# Designing a minibinder against a bacterial tRNA-specific adenosine deaminase

The target is a bacterial tRNA-specific adenosine deaminase.

Target sequence: MSFAIPEPPGLSHEYWMSQAMTLAAAAGEFGEVPVGAVIVDSQGQVVSTGANRRQRDNDPTAHAEIIALRQAGQILGTWYLTECTLYVTLEPCPMCTGAILQARIKTLIYGTTDPKAGAMGTVINIPTSPAAFHRLEVIGGVLGEDCRAQLQGWFREHRQRAKEKFPQE

Starting binder sequence: QTAAEKLAGPFPEEFYIGLLILIMKDMGYSKEERLRILDTLEERGISAKSLMANMTEEELRAFIREVKENQ

In silico complex, binder last:
Amino acid sequence: MSFAIPEPPGLSHEYWMSQAMTLAAAAGEFGEVPVGAVIVDSQGQVVSTGANRRQRDNDPTAHAEIIALRQAGQILGTWYLTECTLYVTLEPCPMCTGAILQARIKTLIYGTTDPKAGAMGTVINIPTSPAAFHRLEVIGGVLGEDCRAQLQGWFREHRQRAKEKFPQE
Amino acid sequence: QTAAEKLAGPFPEEFYIGLLILIMKDMGYSKEERLRILDTLEERGISAKSLMANMTEEELRAFIREVKENQ
Repeated sequence: MSFAIPEPPGLSHEYWMSQAMTLAAAAGEFGEVPVGAVIVDSQGQVVSTGANRRQRDNDPTAHAEIIALRQAGQILGTWYLTECTLYVTLEPCPMCTGAILQARIKTLIYGTTDPKAGAMGTVINIPTSPAAFHRLEVIGGVLGEDCRAQLQGWFREHRQRAKEKFPQE
Repeated sequence: QTAAEKLAGPFPEEFYIGLLILIMKDMGYSKEERLRILDTLEERGISAKSLMANMTEEELRAFIREVKENQ
């Protein structure tokens, strides 16, 4: 299968998720878990992007979603992102779900579920809990198989490198 | 049409680096080869964004091959 730079096919969720996956690829290349995020406004314009930077920044909160949210606030001059959709390749964890709610994001769209920390329904469901002070529309599974393959491929490769460098397992 | 003109909106350099990585994977380059190509571009002061603003996808692939072959 040949890769080609995607053209925008009328603001589809799949188009925007593919852009988040592109950011995830960059993060993965540089040793981060490959998670990417894109925030889009109601007019279909990119507001901000994020990619996982926890290792590179020595910052335990530097998840793709957090980076994208903070950037969006700076660019728009407001914390109130009620007309924005956030696309992220991996189901948000509890930290990021809380941040998404605080930002008043209209719609959260994720690729693949997180069996360890997914807070949009997999491990816990924060958006439907009493703690959810903002109504958040959640759509999962957009390019879900592709997002899962990207993560699994990275973990497989990363695990093999760890064995080659520290061959105790 | 340049590679950048195909995109819906302006993106940061990190996004264009991601596109380069995906293109290089499609060209069959290993991670070591991809990182060396990225290092060479950085050494020359060439941003991924500038490449994609000035080249078609086909020209970009040819340029990447030239960079690799001259290492």

All structures and effects on binding described here are computed predictions, and none has been tested by experiment.

## 1. K6R+L22N

The mutant K6R+L22N underperforms the starting design in silico. In the binder's N-terminal loop, Lys6 lies against the target's Ile5 and Glu7, whereas arginine only grazes that region. In the binder's first helix, Leu22 rests on the target's Phe3, Thr22 and Ala25, and the polar asparagine keeps just a faint touch on the last two. Binder residues Ala8 and Ile23 also lose packing. Either change could be responsible, and neither is kept.

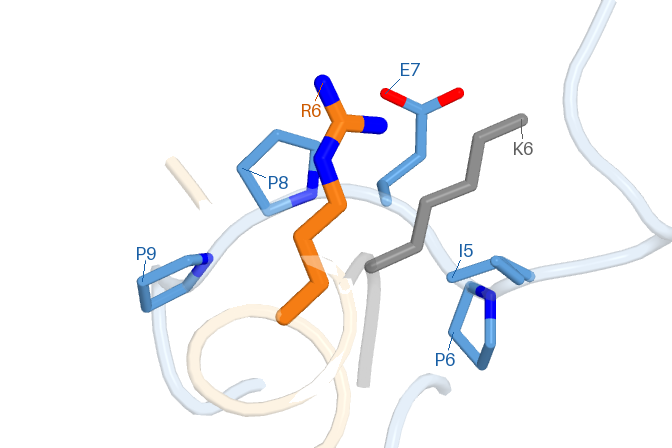
The K6R change near target residues Ile5, Pro6, Glu7, Pro8 and Pro9, with the old side chain in gray, the new one in orange and the target's residues in blue. The close-ups each come from a single predicted structure, whose polar contacts are dashed; only those that persist from model to model count as bonds in the text.

## 2. L22Q

On its own, L22Q underperforms the starting design by a wide margin in silico. Glutamine forms a hydrogen bond to the target's Thr22 but gives up leucine's packing against Phe3, Thr22 and Ala25. An amide is costly to strip of water, and the new bond probably cannot repay that cost on a largely nonpolar patch. Leucine stays.

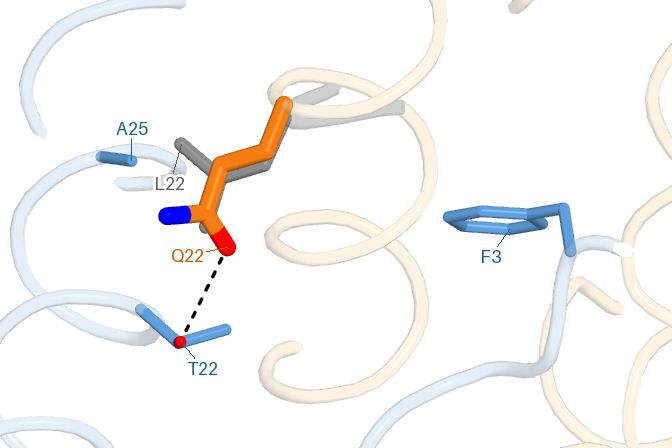
The L22Q change with target residues Phe3, Thr22 and Ala25.

## 3. A3L

With A3L, the binder outperforms the starting design in silico. Ala3, in the N-terminal loop, scarcely reaches the target's Ile5, while the longer leucine settles against it. This hydrophobic contact plausibly explains the gain, even though the binder's Glu57 loses its backbone hydrogen bond to Ile5 and some packing nearby is lost. This mutant becomes the best design so far.

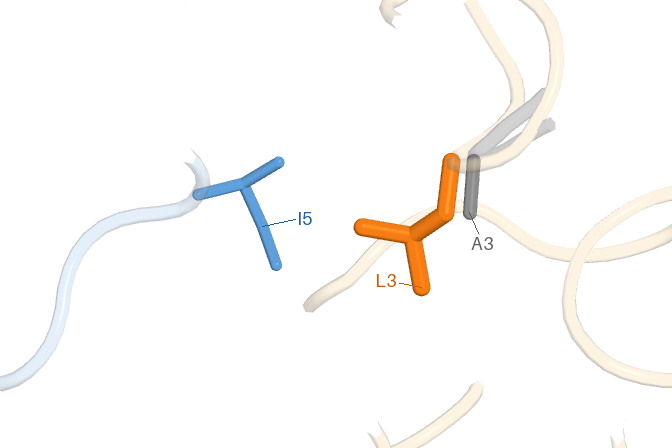
The A3L change beside the target's Ile5.

## 4. L7Y+A8P+S30T+K31H

Together, L7Y+A8P+S30T+K31H outperform the best design so far in silico. In the N-terminal loop, Tyr7 turns leucine's glancing contacts into packing against the target's Gln19 and a hydrogen bond to the backbone of Pro6. The binder's Pro8, which has no amide hydrogen, loses alanine's backbone hydrogen bond to the target's Tyr15. Neither serine nor threonine at loop position 30 makes a lasting contact.

In the binder's second helix, Lys31 touches the target's Glu29 and bonds to its backbone, but in the starting design it also brings a positive charge close to Arg161. Histidine, which is mostly neutral, lies against both residues and hydrogen bonds to Arg161. Relief of repulsion may contribute, although no single change can take the credit. All four are carried forward.

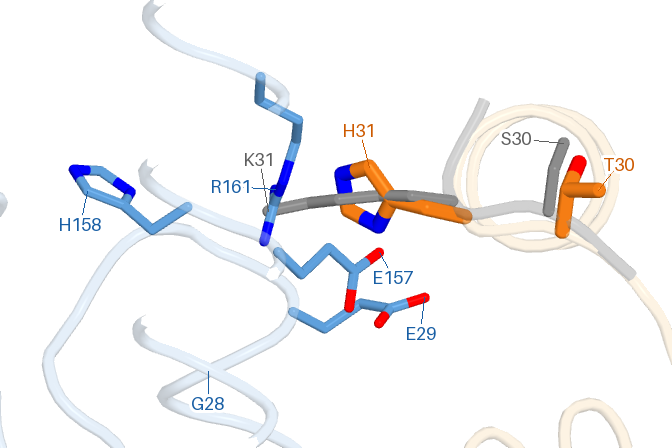
The K31H and S30T changes with target residues Gly28, Glu29, Glu157, His158 and Arg161.

## 5. P12G+H31K

The pair P12G+H31K underperforms the best design so far in silico. Pro12, in the loop before the first helix, sits against the target's Thr49; glycine loses this contact and probably makes the loop more flexible. Lys31 still engages the target's Glu29, but it replaces histidine's hydrogen bond to Arg161 with an encounter between like charges. Both changes could plausibly hurt, and both are dropped.

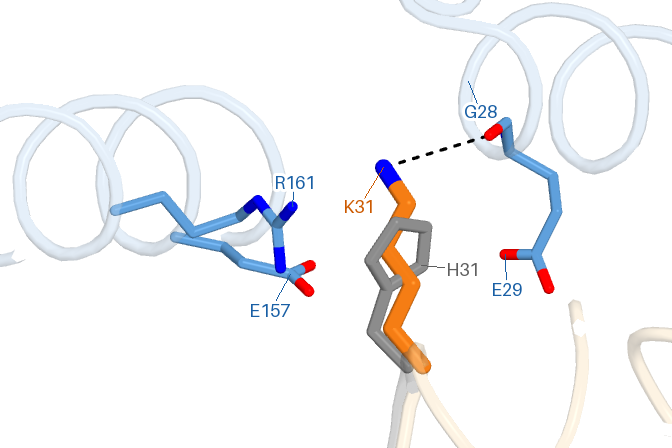
The H31K change with target residues Gly28, Glu29, Glu157 and Arg161.

## 6. L22I

L22I performs about as well in silico as the best design so far. Isoleucine preserves the packing against the target's Thr22 and Ala25 but loses leucine's contacts with Phe3 and Ile5. Set beside the asparagine and glutamine mutants, this suggests that a nonpolar side chain over Thr22 and Ala25 matters more than reaching the target's N-terminus. Leucine is retained.

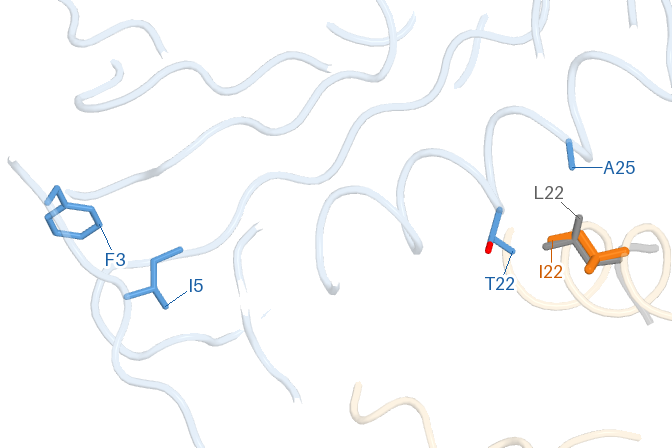
The L22I change with target residues Phe3, Ile5, Thr22 and Ala25.

## 7. H31N

The single change H31N greatly underperforms the best design so far in silico. Asparagine hydrogen bonds to the target's Glu29, but histidine's packing against Glu29 and Arg161 disappears, along with its bond to Arg161. The binder's Pro12 also loses its contact with Thr49. The smaller amide seems unable to span the two charged residues as the ring does, and histidine stays.

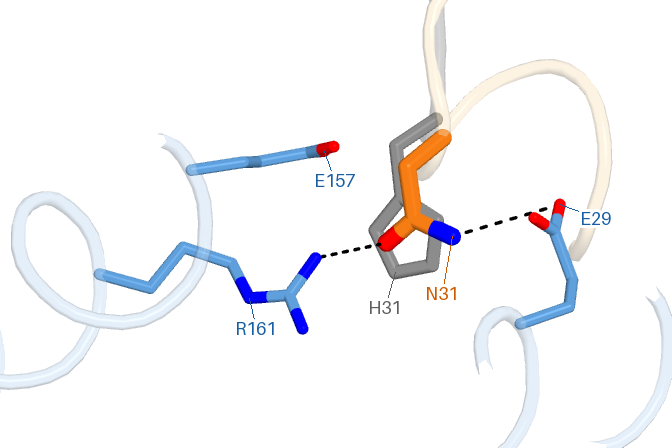
The H31N change with target residues Glu29, Glu157 and Arg161.

## 8. P8F+H31K

Combining P8F+H31K gives a mutant that underperforms the best design so far by a large margin in silico. Where the binder's Pro8 only brushes the target's Tyr15 and Val46, phenylalanine lies against Pro9 and restores the backbone hydrogen bond to Tyr15. Lys31 keeps contact with the target's Glu29 and bonds to His158, but no longer engages Arg161. The new contacts may not offset the loss of that interaction or of proline's rigidity. The two effects cannot be separated, and neither change is kept.

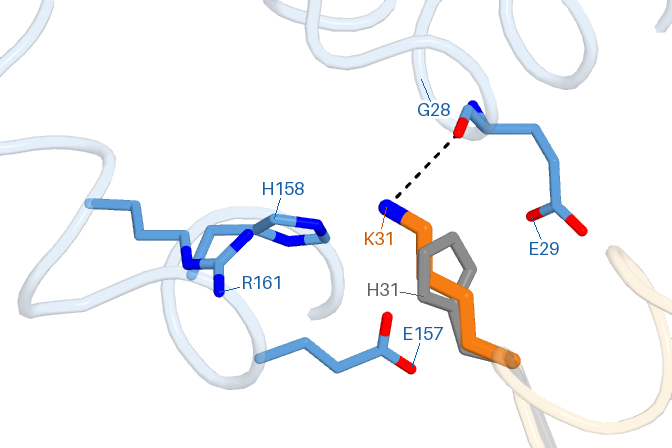
The H31K change with target residues Gly28, Glu29, Glu157, His158 and Arg161.

## 9. F11S+I21H

In silico, F11S+I21H severely underperforms the best design so far. The ring of Phe11, in the binder's loop, covers the target's Gln19, Val46 and Thr49, and the small, polar serine holds none of them. In the first helix, histidine keeps the contact that Ile21 makes with the target's Glu29 but loses Ala26. Removing the phenyl ring is a likely cost, though the added polarity at position 21 may also count. Both changes are discarded.

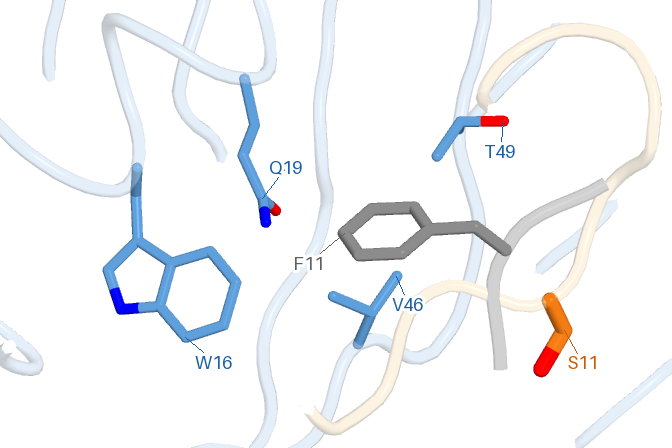
The F11S change with target residues Trp16, Gln19, Val46 and Thr49.

## 10. D26M+H31Y

The mutant D26M+H31Y also underperforms the best design so far in silico, and by a long way. Asp26, in the first helix, only skims the target's Met1 and Ala4, and methionine finds no steady partner. Tyr31 reproduces histidine's contacts with the target's Glu29 and Arg161 and adds a bond to the Glu29 backbone, while the binder's Arg34 loses its packing against Glu29. These contacts do not explain so large a drop. Neither change is kept.

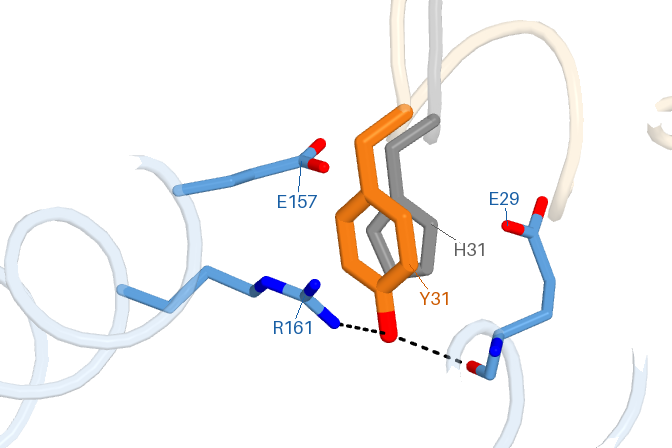
The H31Y change with target residues Glu29, Glu157 and Arg161.

## 11. I21V+S50K

With I21V+S50K, the binder outperforms the best design so far in silico. Valine, one carbon smaller than isoleucine, stays against the target's Glu29 and loses contact with Ala26. Position 50, in the third helix, has no lasting contact with the target as either serine or lysine. The contacts offer no clear reason for the gain, which could come from a subtle change in fit or from lysine's better helix propensity. Both changes are carried forward.

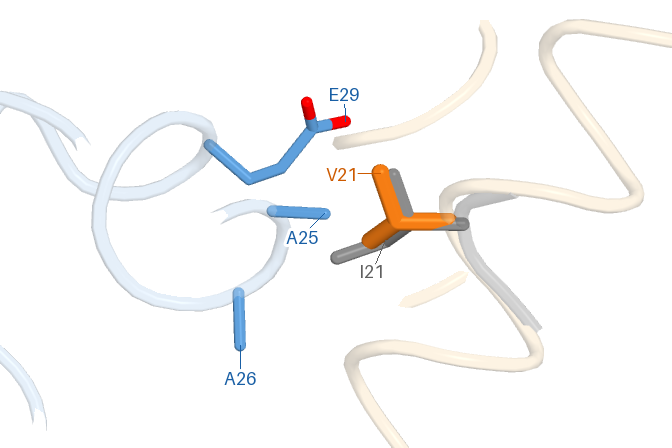
The I21V change with target residues Ala25, Ala26 and Glu29.

## 12. K25F

K25F underperforms the best design so far in silico. Neither side chain at this position in the first helix holds a contact with the target. Nearby, the binder's Val21 gains packing against the target's Ala25, and His31 shifts its hydrogen bond from the backbone of Glu29 to the side chain. These small shifts leave the result unexplained, although a hydrophobic ring with no partner on the target may be a liability. Lysine stays.

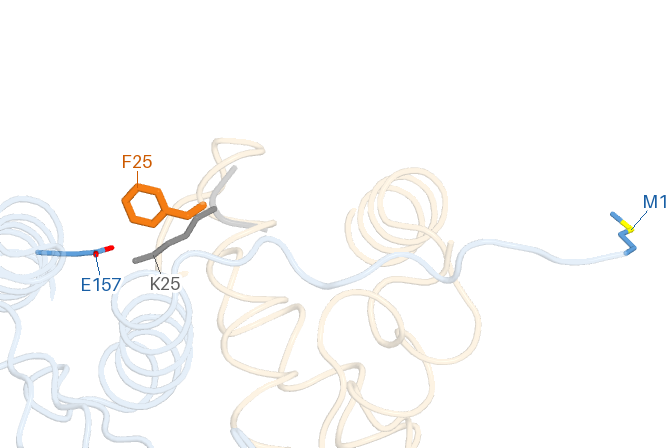
The K25F change with target residues Met1 and Glu157.

## 13. I17A

The I17A mutant heavily underperforms the best design so far in silico. Ile17, in the first helix, presses against the target's Phe30, which alanine is too short to reach. One turn away, the binder's Glu14 loses both its packing against the target's Leu23 and its salt bridge with Arg56. Isoleucine thus appears to supply a hydrophobic contact and help seat this end of the helix, and it is retained.

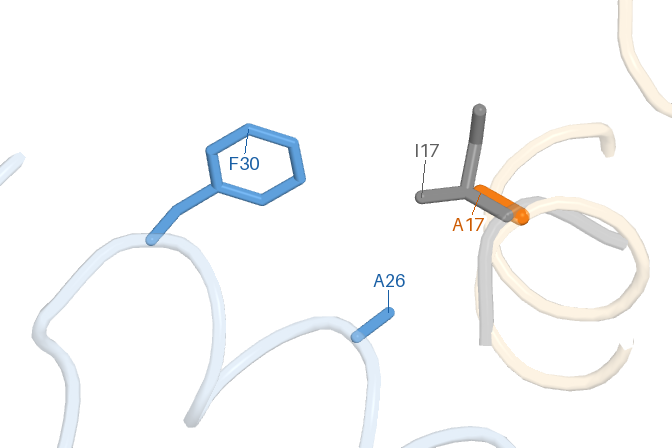
The I17A change with target residues Ala26 and Phe30.

## 14. Y7F

Y7F leaves performance in silico essentially level with the best design so far. Phenylalanine lacks the hydroxyl of Tyr7 and loses its contact with the target's Ile5, but the ring still rests on Gln19. The hydroxyl therefore seems dispensable. With no gain from the change, tyrosine is kept.

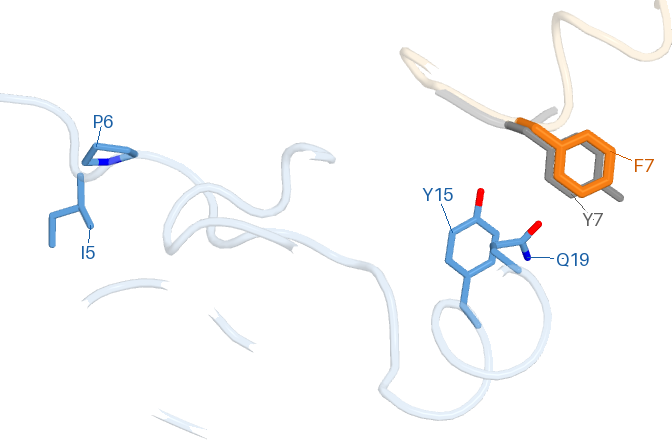
The Y7F change with target residues Ile5, Pro6, Tyr15 and Gln19.

## 15. H31N

Made this time in the design carrying Val21 and Lys50, H31N again greatly underperforms the best design so far in silico. Here asparagine hydrogen bonds to both Glu29 and Arg161 of the target and lies against Arg161. It still lacks histidine's packing against Glu29, and the binder's Leu38 loses contact with the target's Phe30. Hydrogen bonds alone are apparently not enough, and the size and shape of the imidazole ring probably matter too. Histidine remains.

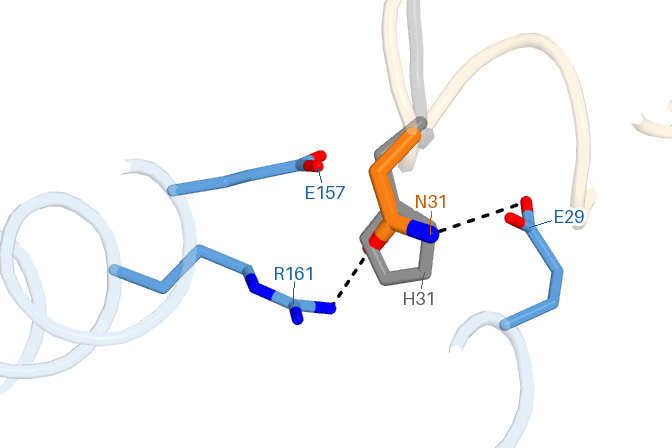
The H31N change with target residues Glu29, Glu157 and Arg161.

## 16. P10I+I23Y

The double mutant P10I+I23Y underperforms the best design so far in silico. At loop position 10, proline and isoleucine both just graze the target's Val46. In the first helix, Tyr23 meets the target's Ile5 as Ile23 does, and the binder's Arg34 even gains a salt bridge with Glu157. The contacts do not account for the decline; a looser loop or an awkwardly bulky tyrosine might. Neither change is adopted.

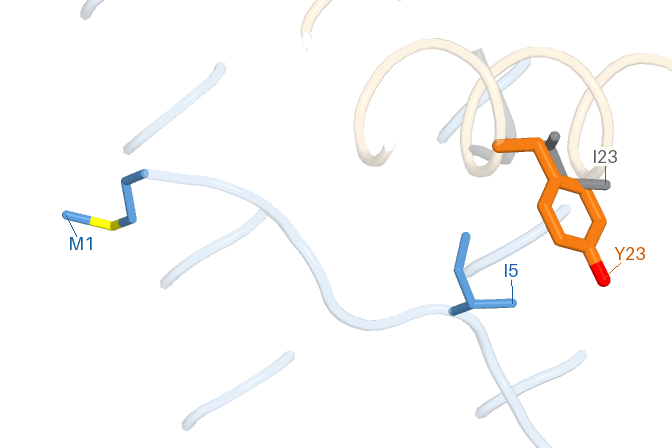
The I23Y change with target residues Met1 and Ile5.

## 17. D26I

In silico, D26I roughly matches the best design so far. Although Asp26 touches the target's N-terminus in the starting design, it now has no steady contact, and isoleucine makes none either. The binder's Phe11 loses its contact with Thr49 without apparent cost. Position 26 seems to contribute little here, which hints that tyrosine was the costlier change in D26M+H31Y, though methionine was never tried alone. Aspartate stays.

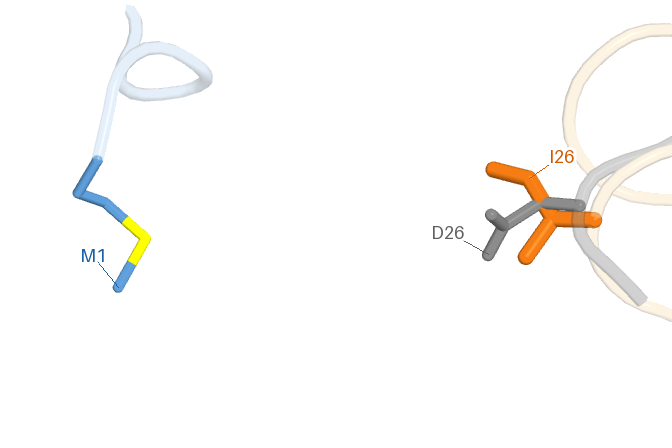
The D26I change beside the target's Met1.

## 18. K6L+F11S+G18A+V21M

The mutant K6L+F11S+G18A+V21M drastically underperforms the best design so far in silico. No reliable binding pose is predicted, so its new contacts cannot be described. Of the residues replaced, Lys6 brushes the target's Tyr15, Phe11 covers Gln19, Val46 and Thr49, Gly18 lightly touches Thr22, Ala25 and Ala26, and Val21 rests on Glu29. Serine again removes the phenyl ring, and larger side chains at positions 18 and 21 could crowd the helix against the target. These explanations are tentative, and none of the changes is kept.

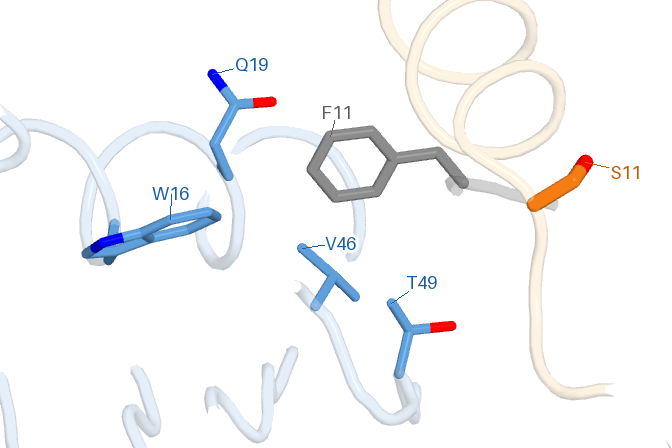
The F11S change with target residues Trp16, Gln19, Val46 and Thr49.

## The final design

The best design overall is mutant 11, which carries A3L+L7Y+A8P+I21V+S30T+K31H+S50K relative to the start. It far outperforms the starting design in silico, and its interface is predicted with confidence.

Final binder sequence: QTLAEKYPGPFPEEFYIGLLVLIMKDMGYTHEERLRILDTLEERGISAKKLMANMTEEELRAFIREVKENQ

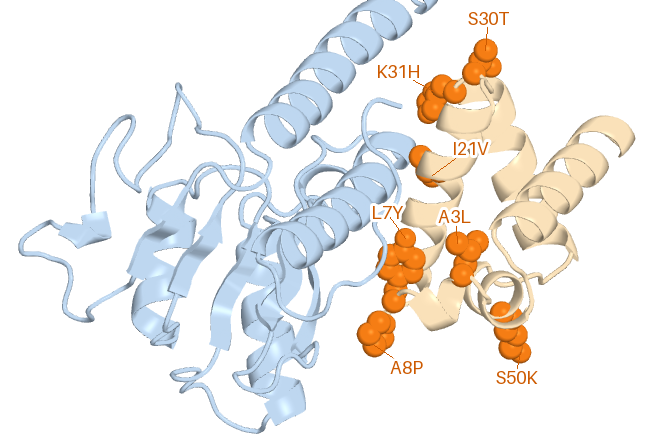
The final complex, with the target in pale blue, the binder in pale orange and the side chains that differ from the start as orange spheres.

## What this target wants from a binder

The predictions favor a nonpolar face on the binder's first helix. Position 17 needs a hydrophobic side chain large enough to reach the target's Phe30, and position 22 suits leucine or isoleucine over Thr22 and Ala25. Valine fits at position 21, against Glu29. The binder's Phe15, Leu19, Leu35 and Leu38 extend the modeled packing, and its Glu14 and Arg34 form salt bridges with the target's Arg56 and Glu29, although none of these was varied.

In the N-terminal loop, the predictions favor leucine at position 3 and accept either tyrosine or phenylalanine at position 7, against the target's Gln19. They also support keeping Phe11 and Pro12 beside the target's Thr49, though these were only changed alongside other residues. At position 31, histidine is preferred for bridging the target's Glu29 and Arg161. Asparagine is strongly disfavored there, and every mutant that replaces histidine with lysine or tyrosine also underperforms.

The predictions argue against polar side chains at position 22, trimming position 17 to alanine, and placing a positive charge beside the target's Arg161. They also give no reward for hydrophobic residues at positions 25 and 26, where these find no steady partner on the target.